Tuning a minibinder against a bacterial aminopeptidase

Target, a bacterial aminopeptidase: MHFTLVLKGHIRVAMAKFPYGTKGFHLDTLARLDLWANQLNYGHGTGHGVGFFLNVHEGPQGISPNPAVNQVFESDMITSNEPGLYIEGQYGIRIENLILSKELSDKEGGPFLEFETLTLFPIDLNLVDSKLLDASEKIWLNKYHTEVYDRLSAYLNEDERLWLQSKTFPI

Starting binder: MSEEELLRLELKMYFAMLEEISKEYNKEVREILKKMAEEVYKYLKKYFPDDKELKELYKAVMEEE

Backbone model:
């Protein structure tokens, strides 16, 4: 159950469509909704900026509950999408991808933004309770894993492809 | 699959991912991907120092135009 709640938060950020002027704390709430509905939380920001100067400043933007992180999201920003859950003395969960902000091509009423998921990390389906995912979340996950398999399989030998296929089956 | 085989496959997929992504994005994204590869290369050196296939894949990531 807990892994799937973190995954729902990851998907909600990945699928977000939002107007220009949106800040990280608006998006951070999206990542936490299903955890909060179960009285769960995590003590770090959902994501931080990944700029071309990766080492010194984690960007002006971030997906964070801290309202002092004041930068509005703009096109072509790279941010981590890494919601988590940490059960003291038991285990921790973090699901991380990098996401790229971009303008939506069809925008009435002013500019909107969305995210493109850049990284191709398989999400562990053994930890996913499919009954907790709604239809749009299942569609996102299946599409993501199709892309993971299709793009990585060319680099792998036959046994490795079978392993990856087993980790990326549609649900 | 053994723990060692799984770790190797995870490293291989990580570098493969970075190489695949680098084909579609600008130089600035590629510089970020190279830094990600460098951080992970430490595990290649620690656990698979003689693995030629992993080293070649790492080099492909680092030598992208």
């Amino acid at each position: 159950m807990h892994f799937t709640l973190v995954l729902k938060g990851h998907i909600r950020v990945a699928m977000a469509k939002f107007p220009y002027g949106t800040k990280g704390f608006h998006l951070d709430t999206l990542a936490r909704l299903d955890l909060w509905a179960n009285q769960l939380n995590y003590g770090h920001g959902t994501g931080h900026g990944v700029g071309f100067f990766l080492n010194v400043h984690e960007g002006p933007q971030g997906i964070s509950p801290n309202p002092a992180v004041n930068q509005v999201f703009e096109s072509d920003m790279i941010t981590s999408n890494e919601p988590g859950l940490y059960i003291e003395g038991q285990y921790g969960i973090r699901i991380e991808n990098l996401i790229l902000s971009k303008e939506l091509s069809d925008k009435e009423g002013g500019p909107f933004l969305e995210f493109e998921t850049l990284t191709l990390f398989p999400i562990d389906l053994n930890l996913v309770d499919s009954k907790l995912l709604d239809a749009s979340e299942k569609i996102w996950l299946n599409k993501y894993h199709t892309e993971v398999y299709d793009r990585l399989s060319a680099y792998l030998n036959e046994d490795e492809r079978l392993w990856l296929q087993s980790k990326t089956f549609p649900i | 699959m053994s723990e060692e085989e799984l770790l190797r496959l995870e490293l291989k997929m990580y570098f493969a991912m970075l190489e695949e992504i680098s084909k579609e994005y600008n130089k600035e994204v590629r510089e970020i991907l190279k830094k990600m590869a460098e951080e992970v290369y430490k595990y290649l050196k620690k656990y698979f120092p003689d693995d030629k296939e992993l080293k070649e894949l790492y080099k492909a990531v680092m030598e992208e135009e």

All structures and effects here are computed predictions, and none has been confirmed by experiment.

What does R8A do in the binder's first helix?

Prediction: It is computed to be unfavorable. Arg8 forms a salt bridge with the target's Glu160, whereas alanine is short and uncharged and keeps no lasting contact. Losing that charge pair probably explains the drop. The starting design remains the baseline, the best so far, on which each variant is built.

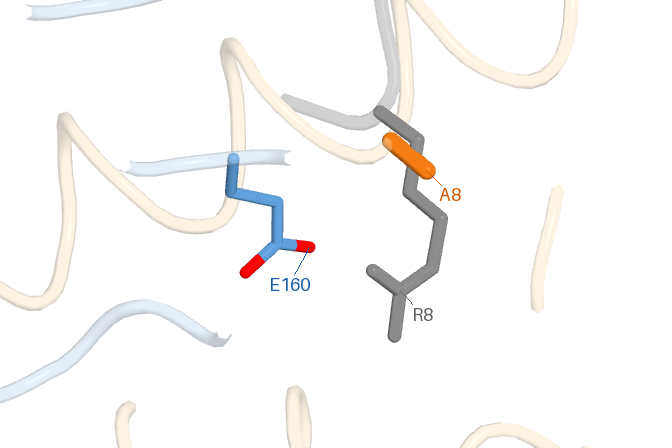
R8A beside the target's Glu160, with the old side chain in gray, the new one in orange and target residues in blue. Only one of the repeated predictions is pictured each time, with dashes for its possible hydrogen bonds; the text follows the consensus of the predictions, so the two can differ.

How does A16M+I32W+K35M fare, with one mutation in the first helix and two in the second?

Prediction: It underperforms badly in silico. Met16 adds the target's Leu156 to alanine's contact with Tyr155. Trp32 keeps the target's Val50 but trades Gly51 for His48, His57 and Leu98, while position 35 moves from Leu54 to His57. The binder's Arg8 loses its salt bridge, so the added bulk may shift the whole fit.

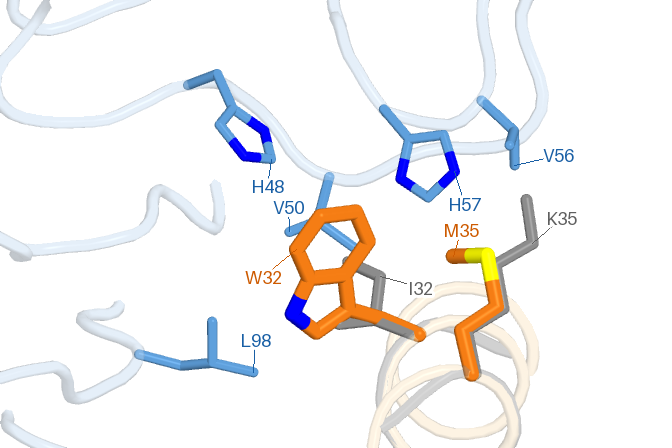
I32W and K35M near the target's His48, Val50, His57 and Leu98, with the old binder laid onto the new pose.

What happens with K12W+K23L+I32D?

Prediction: Computed binding falls sharply, and the binder cannot be placed reliably. In the baseline, Lys12 lies against the target's Leu156 and pairs with Glu160, Lys23 hydrogen-bonds to Tyr155, and Ile32 covers Val50 and Gly51. The variant removes two polar groups and brings a charge to a nonpolar patch, and any of these could be responsible.

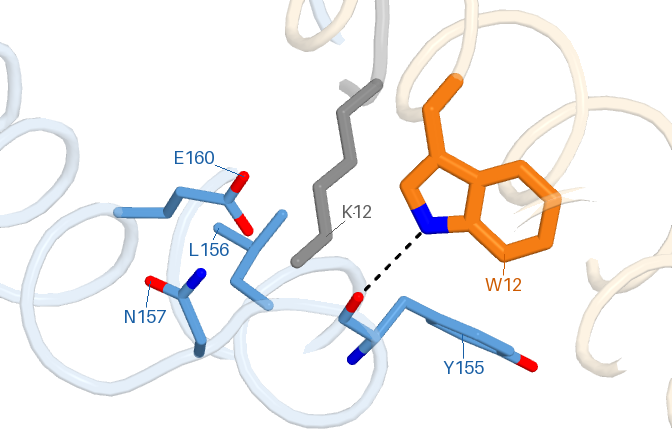
K12W among the target's Tyr155, Leu156, Asn157 and Glu160.

What is the effect of L6I+E28L+L57W, one mutation in each helix?

Prediction: It ranks far worse, with no dependable model of the complex. The binder's Leu6, Glu28 and Leu57 originally rest against the target's Trp163, Phe52 and Tyr155, respectively. Leucine might seem a natural partner for Phe52, but its effect cannot be separated from the new branching at 6 or the bulk at 57.

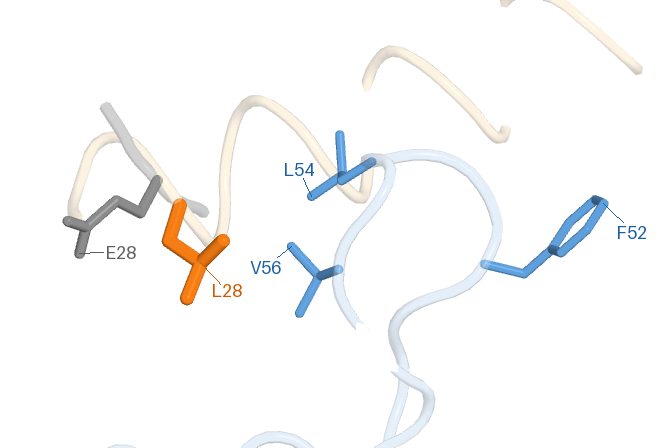
E28L near the target's Phe52, Leu54 and Val56.

What about Y25K, in the loop between the first two helices?

Prediction: It is expected to help. Tyr25 touches the target's Leu100 and Leu118 and hydrogen-bonds to Glu116. Lysine gives up Leu100, keeps Leu118 and forms a salt bridge with Glu116. It probably suits this spot because its carbon chain can lie along the leucine while its charged tip meets the acid. The binder's Leu57 loosens from Tyr155, but Y25K is carried into the new baseline.

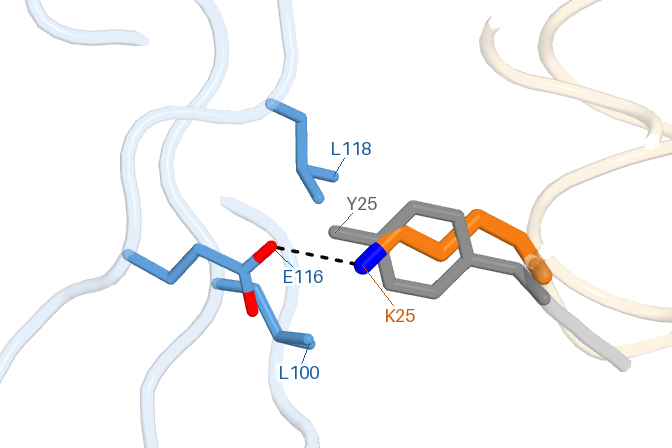
Y25K with the target's Leu100, Glu116 and Leu118.

How does the first helix take R8Q+K12R+K23L?

Prediction: The variant is computed to be strongly unfavorable, and its placement is uncertain. The binder's Arg8 and Lys12 both pair with the target's Glu160, and only position 12 now keeps a positive charge. Leu23 cannot supply lysine's hydrogen bond to the target's Tyr155. Weakening these polar links together may be the cause.

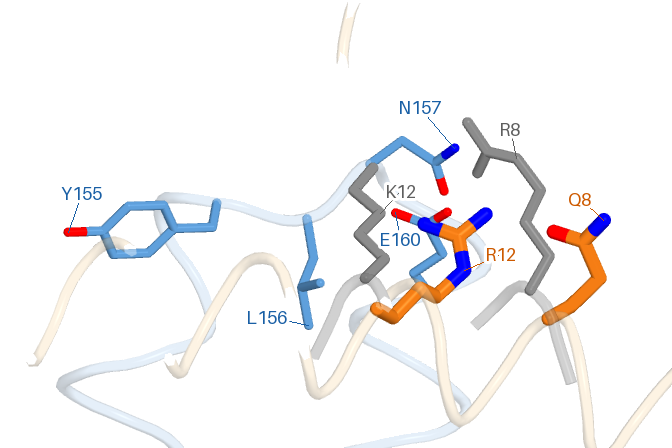
K12R and R8Q near the target's Leu156 and Glu160, with the variant laid onto the earlier design's pose.

What does M36R do in the second helix?

Prediction: Computed binding goes down steeply. Met36 rests on the target's Leu98, while arginine leaves it for a salt bridge with Glu96. The binder's Ile32 also loses the target's Gly51, and Lys35 loses Leu54. In this setting, the new charge pair apparently fails to make up for the lost packing.

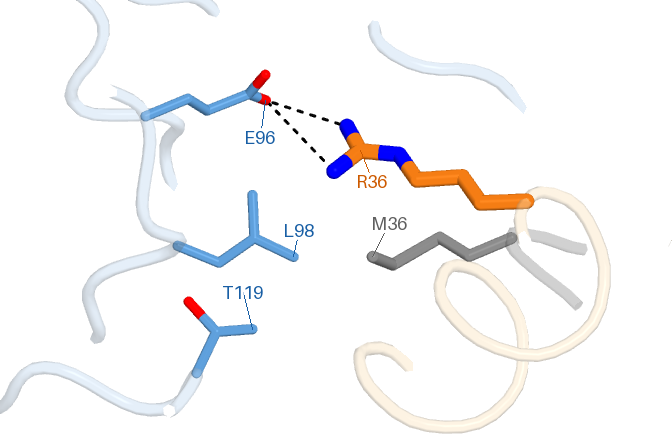
M36R with the target's Glu96, Leu98 and Thr119.

How do the conservative swaps L9I+M17L+L57M rank?

Prediction: They rank far worse and yield no trustworthy arrangement. In the baseline, Leu9 meets the target's Glu160 and Trp163, Met17 spans Thr119, Leu120 and Phe121, and Leu57 only grazes Tyr155. All three stay hydrophobic, which suggests that shape matters, though the responsible position is unknown.

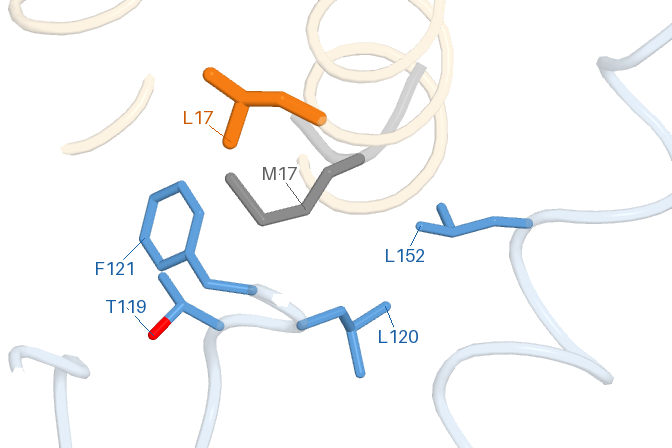
M17L near the target's Thr119, Leu120, Phe121 and Leu152, with the variant laid onto the earlier design's pose.

What follows from L9R+K12Y+K35Q?

Prediction: The set is expected to hurt greatly, and the model settles on no clear binding mode. Arginine brings a charge to where Leu9 meets the target's Trp163, and tyrosine cannot reproduce Lys12's salt bridge to Glu160. Gln35 replaces a lysine that leans on the target's Leu54. Their separate effects are unresolved.

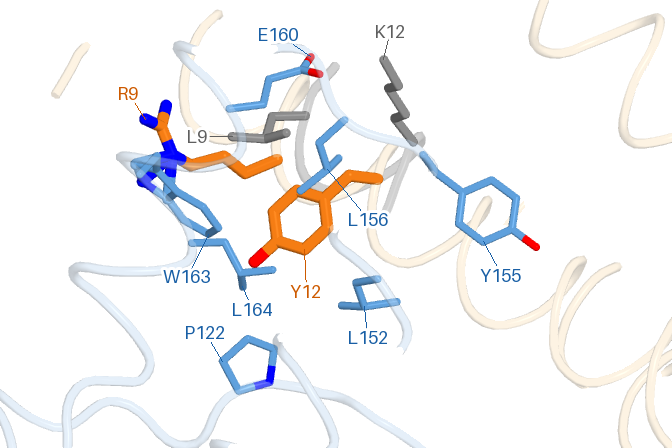
K12Y and L9R near the target's Leu156, Glu160 and Trp163.

How does Y14R+E19L+M36R compare with the baseline?

Prediction: It outperforms the baseline in silico, and all three mutations are kept. Arg14 touches the target's Phe121 as tyrosine did, while Leu19 drops glutamate's contact with Tyr155. The binder's Glu10 and Met13 now reach Phe121, and Met17 leaves it. Arg36 stays against the target's Leu98, which it abandoned when introduced alone. Its effect seems to depend on the accompanying mutations, and none of the three can take sole credit.

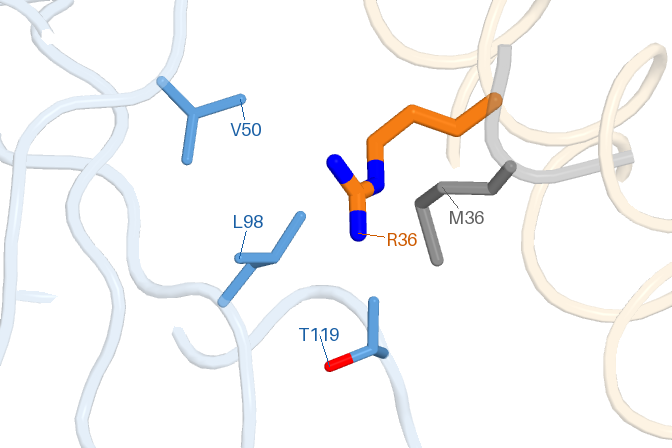
M36R with the target's Val50, Leu98 and Thr119.

What does R14F do opposite the target's Phe121?

Prediction: It ranks much worse, and the binder's position becomes uncertain. Arg14 lies against that ring, and phenylalanine might be expected to do likewise. Tyrosine made the contact in earlier baselines, so an aromatic ring can fit. Perhaps this partly covered position needs a polar end, but the contacts do not settle it.

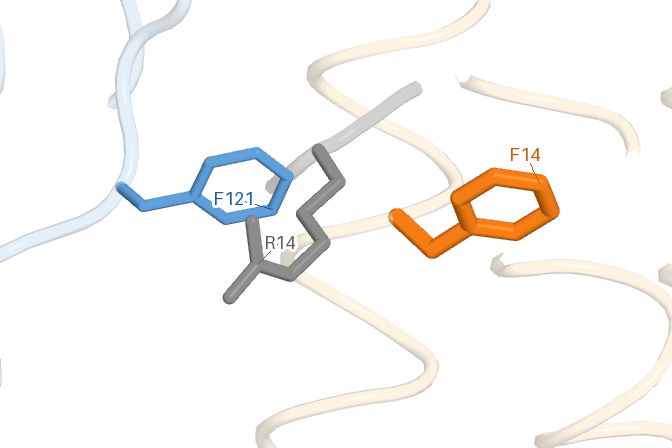
R14F beside the target's Phe121.

What is the result of L18M+E20Q+E24Y in the first helix?

Prediction: Computed binding goes down. Gln20 hydrogen-bonds to the target's Arg151 and Tyr155, but the binder's Glu20 and Glu24 salt bridges to Arg151 are both gone. Tyr24 turns to the target's Glu116 and Leu118, and the binder's Lys25 loses its pairing with Glu116. Met18 gives up a marginal touch on the target's Thr119. The lost charge pairs are a plausible cause.

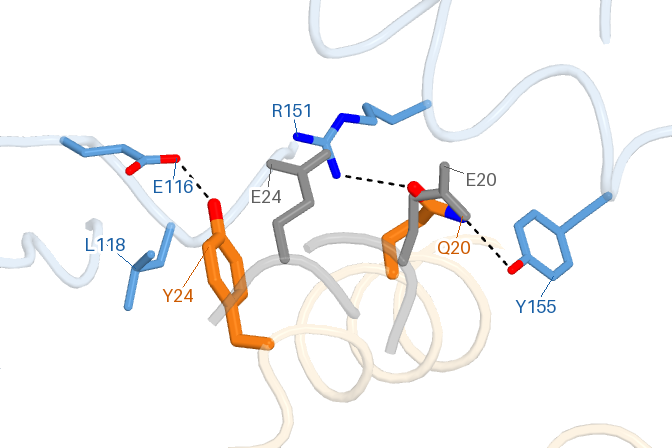
E20Q and E24Y with the target's Glu116, Leu118, Arg151 and Tyr155.

Does E10Q change anything?

Prediction: It is computed to be about neutral, and Glu10 stays. Glutamate and glutamine are similar in shape and both rest against the target's Phe121, so the charge seems to matter little.

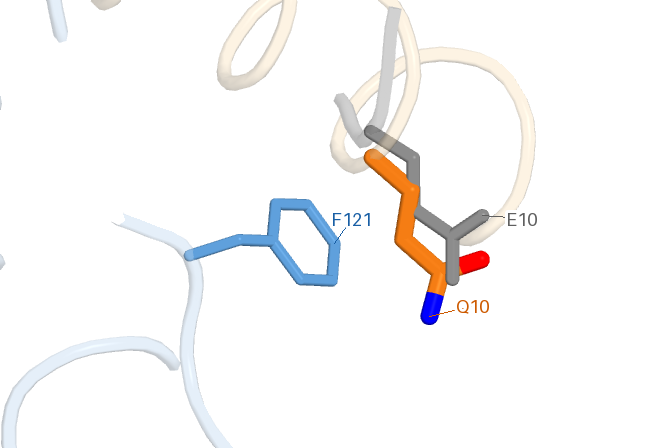
E10Q beside the target's Phe121.

How does A16V+K35L+R36H perform?

Prediction: It underperforms in silico. Val16 adds the target's Leu152 to its Tyr155 contact, and Leu35 exchanges Leu54 for Phe52 and His57. The shorter His36 loses the target's Leu98, and the binder's Arg8 no longer pairs with Glu160. These losses may outweigh the new packing.

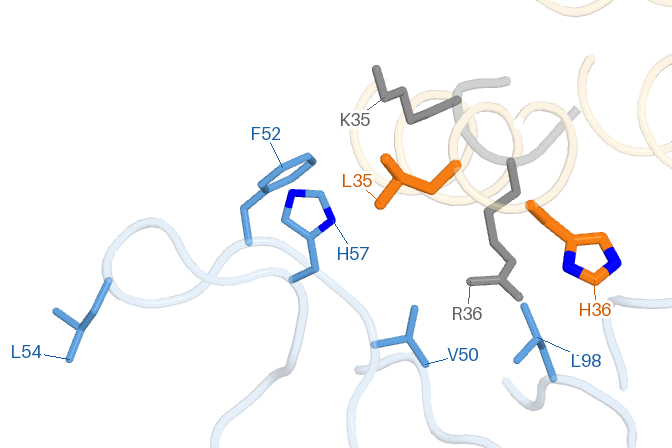
K35L and R36H near the target's Phe52, Leu54, His57 and Leu98.

What does the charge reversal K46E do in the second helix?

Prediction: The ranking is essentially unchanged, and the baseline keeps Lys46. Neither side chain makes a persistent contact with the target, which probably explains the indifference.

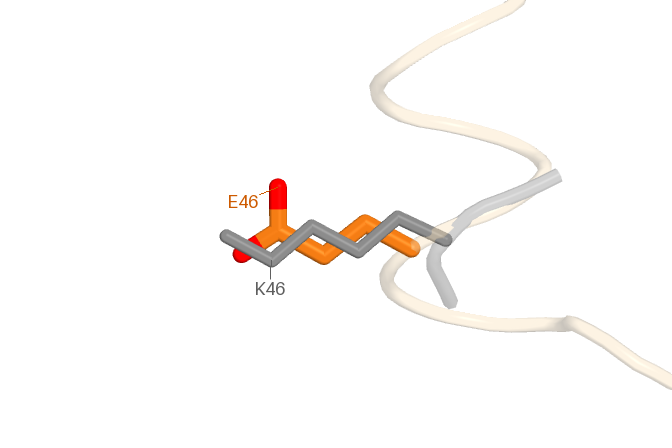
K46E, with no target residue close enough to be drawn.

What comes of S2T+L18Y+I32V?

Prediction: It is computed to be favorable and becomes the baseline. Position 2 stays off the target, and Tyr18 loses leucine's faint contact with the target's Thr119. Ile32 by now touches the target's Val50, Gly51, Phe52 and Ile78, of which valine keeps Val50 and Ile78. A smaller side chain might let the helix sit more easily, but the contacts offer no clear explanation for the gain.

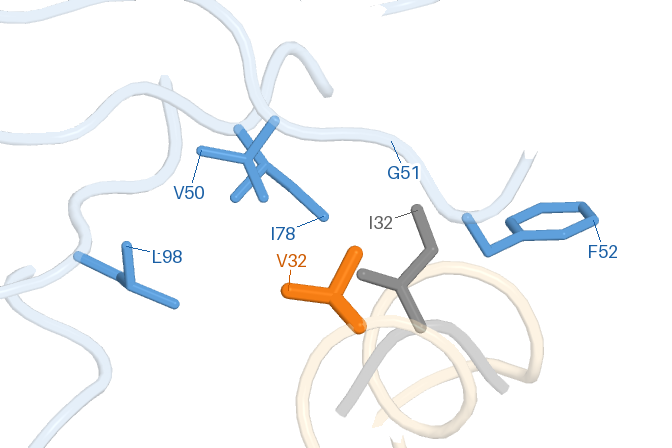
I32V with the target's Val50, Gly51, Phe52, Ile78 and Leu98.

How does L6Y+R14Y+V32D fare?

Prediction: It is expected to hurt substantially. Tyr6 and Tyr14 preserve the contacts with the target's Trp163 and Phe121, but Asp32 loses Ile78 and leaves a charge against Val50. The binder's Glu24 also loses Arg151, and Lys25 loses Leu118, although Met13 and Met17 gain packing. Aspartate on a nonpolar patch is a likely culprit, though it is never tested alone.

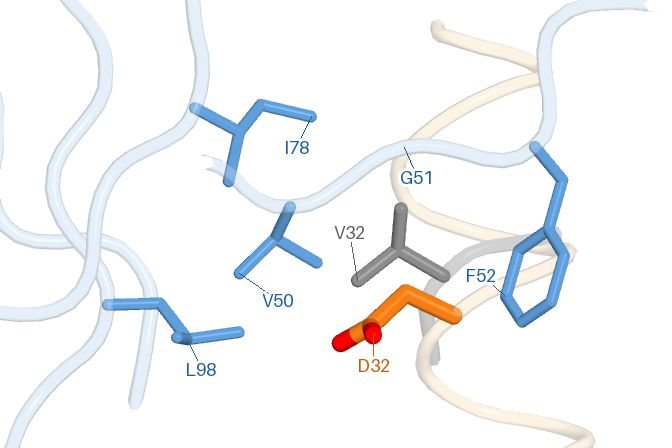
V32D with the target's Val50, Gly51, Phe52, Ile78 and Leu98.

The best design overall carries S2T+Y14R+L18Y+E19L+Y25K+I32V+M36R. It ranks far better than the start, and its interface is modelled with confidence.

Final binder: MTEEELLRLELKMRFAMYLEISKEKNKEVREVLKKRAEEVYKYLKKYFPDDKELKELYKAVMEEE

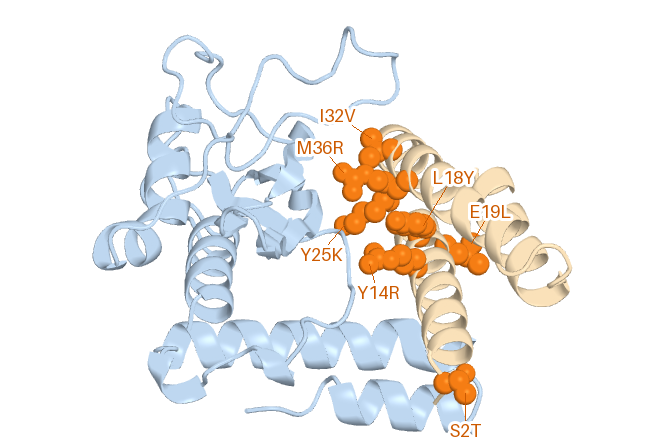
The final complex, with the target in pale blue, the binder in pale orange and side chains that differ from the start as orange spheres.

Along the binder's first helix, the predictions favor nonpolar side chains flanked by matching charges. Leu6, Leu9 and Met13 cover the target's Trp163, Met17 lies on Thr119 and Leu120, and Ala16 and Leu19 meet Tyr155 in the final model. Positive Arg8 and Lys12 pair with the target's Glu160, negative Glu20 and Glu24 pair with Arg151, and Lys23 hydrogen-bonds to Tyr155. Against the target's Phe121, the predictions prefer arginine to phenylalanine at position 14 and accept glutamate or glutamine at 10.

Beyond that helix, they favor lysine at 25, reaching the target's Glu116 and Leu118, and small hydrophobic residues at 29 and 32 against the patch around Ile78 and Val50. Position 36 appears to need a long side chain that stays on the target's Leu98. In the final model, Arg36 does so while also pairing with Glu96.

The predictions argue against removing the charges facing the target's Glu160 and Arg151, placing aspartate or tryptophan at binder position 32, or trading packing for a salt bridge. Apart from the single mutations at 8, 14, 25 and 36, the gains and losses come from combined changes, so preferences at other positions are more tentative.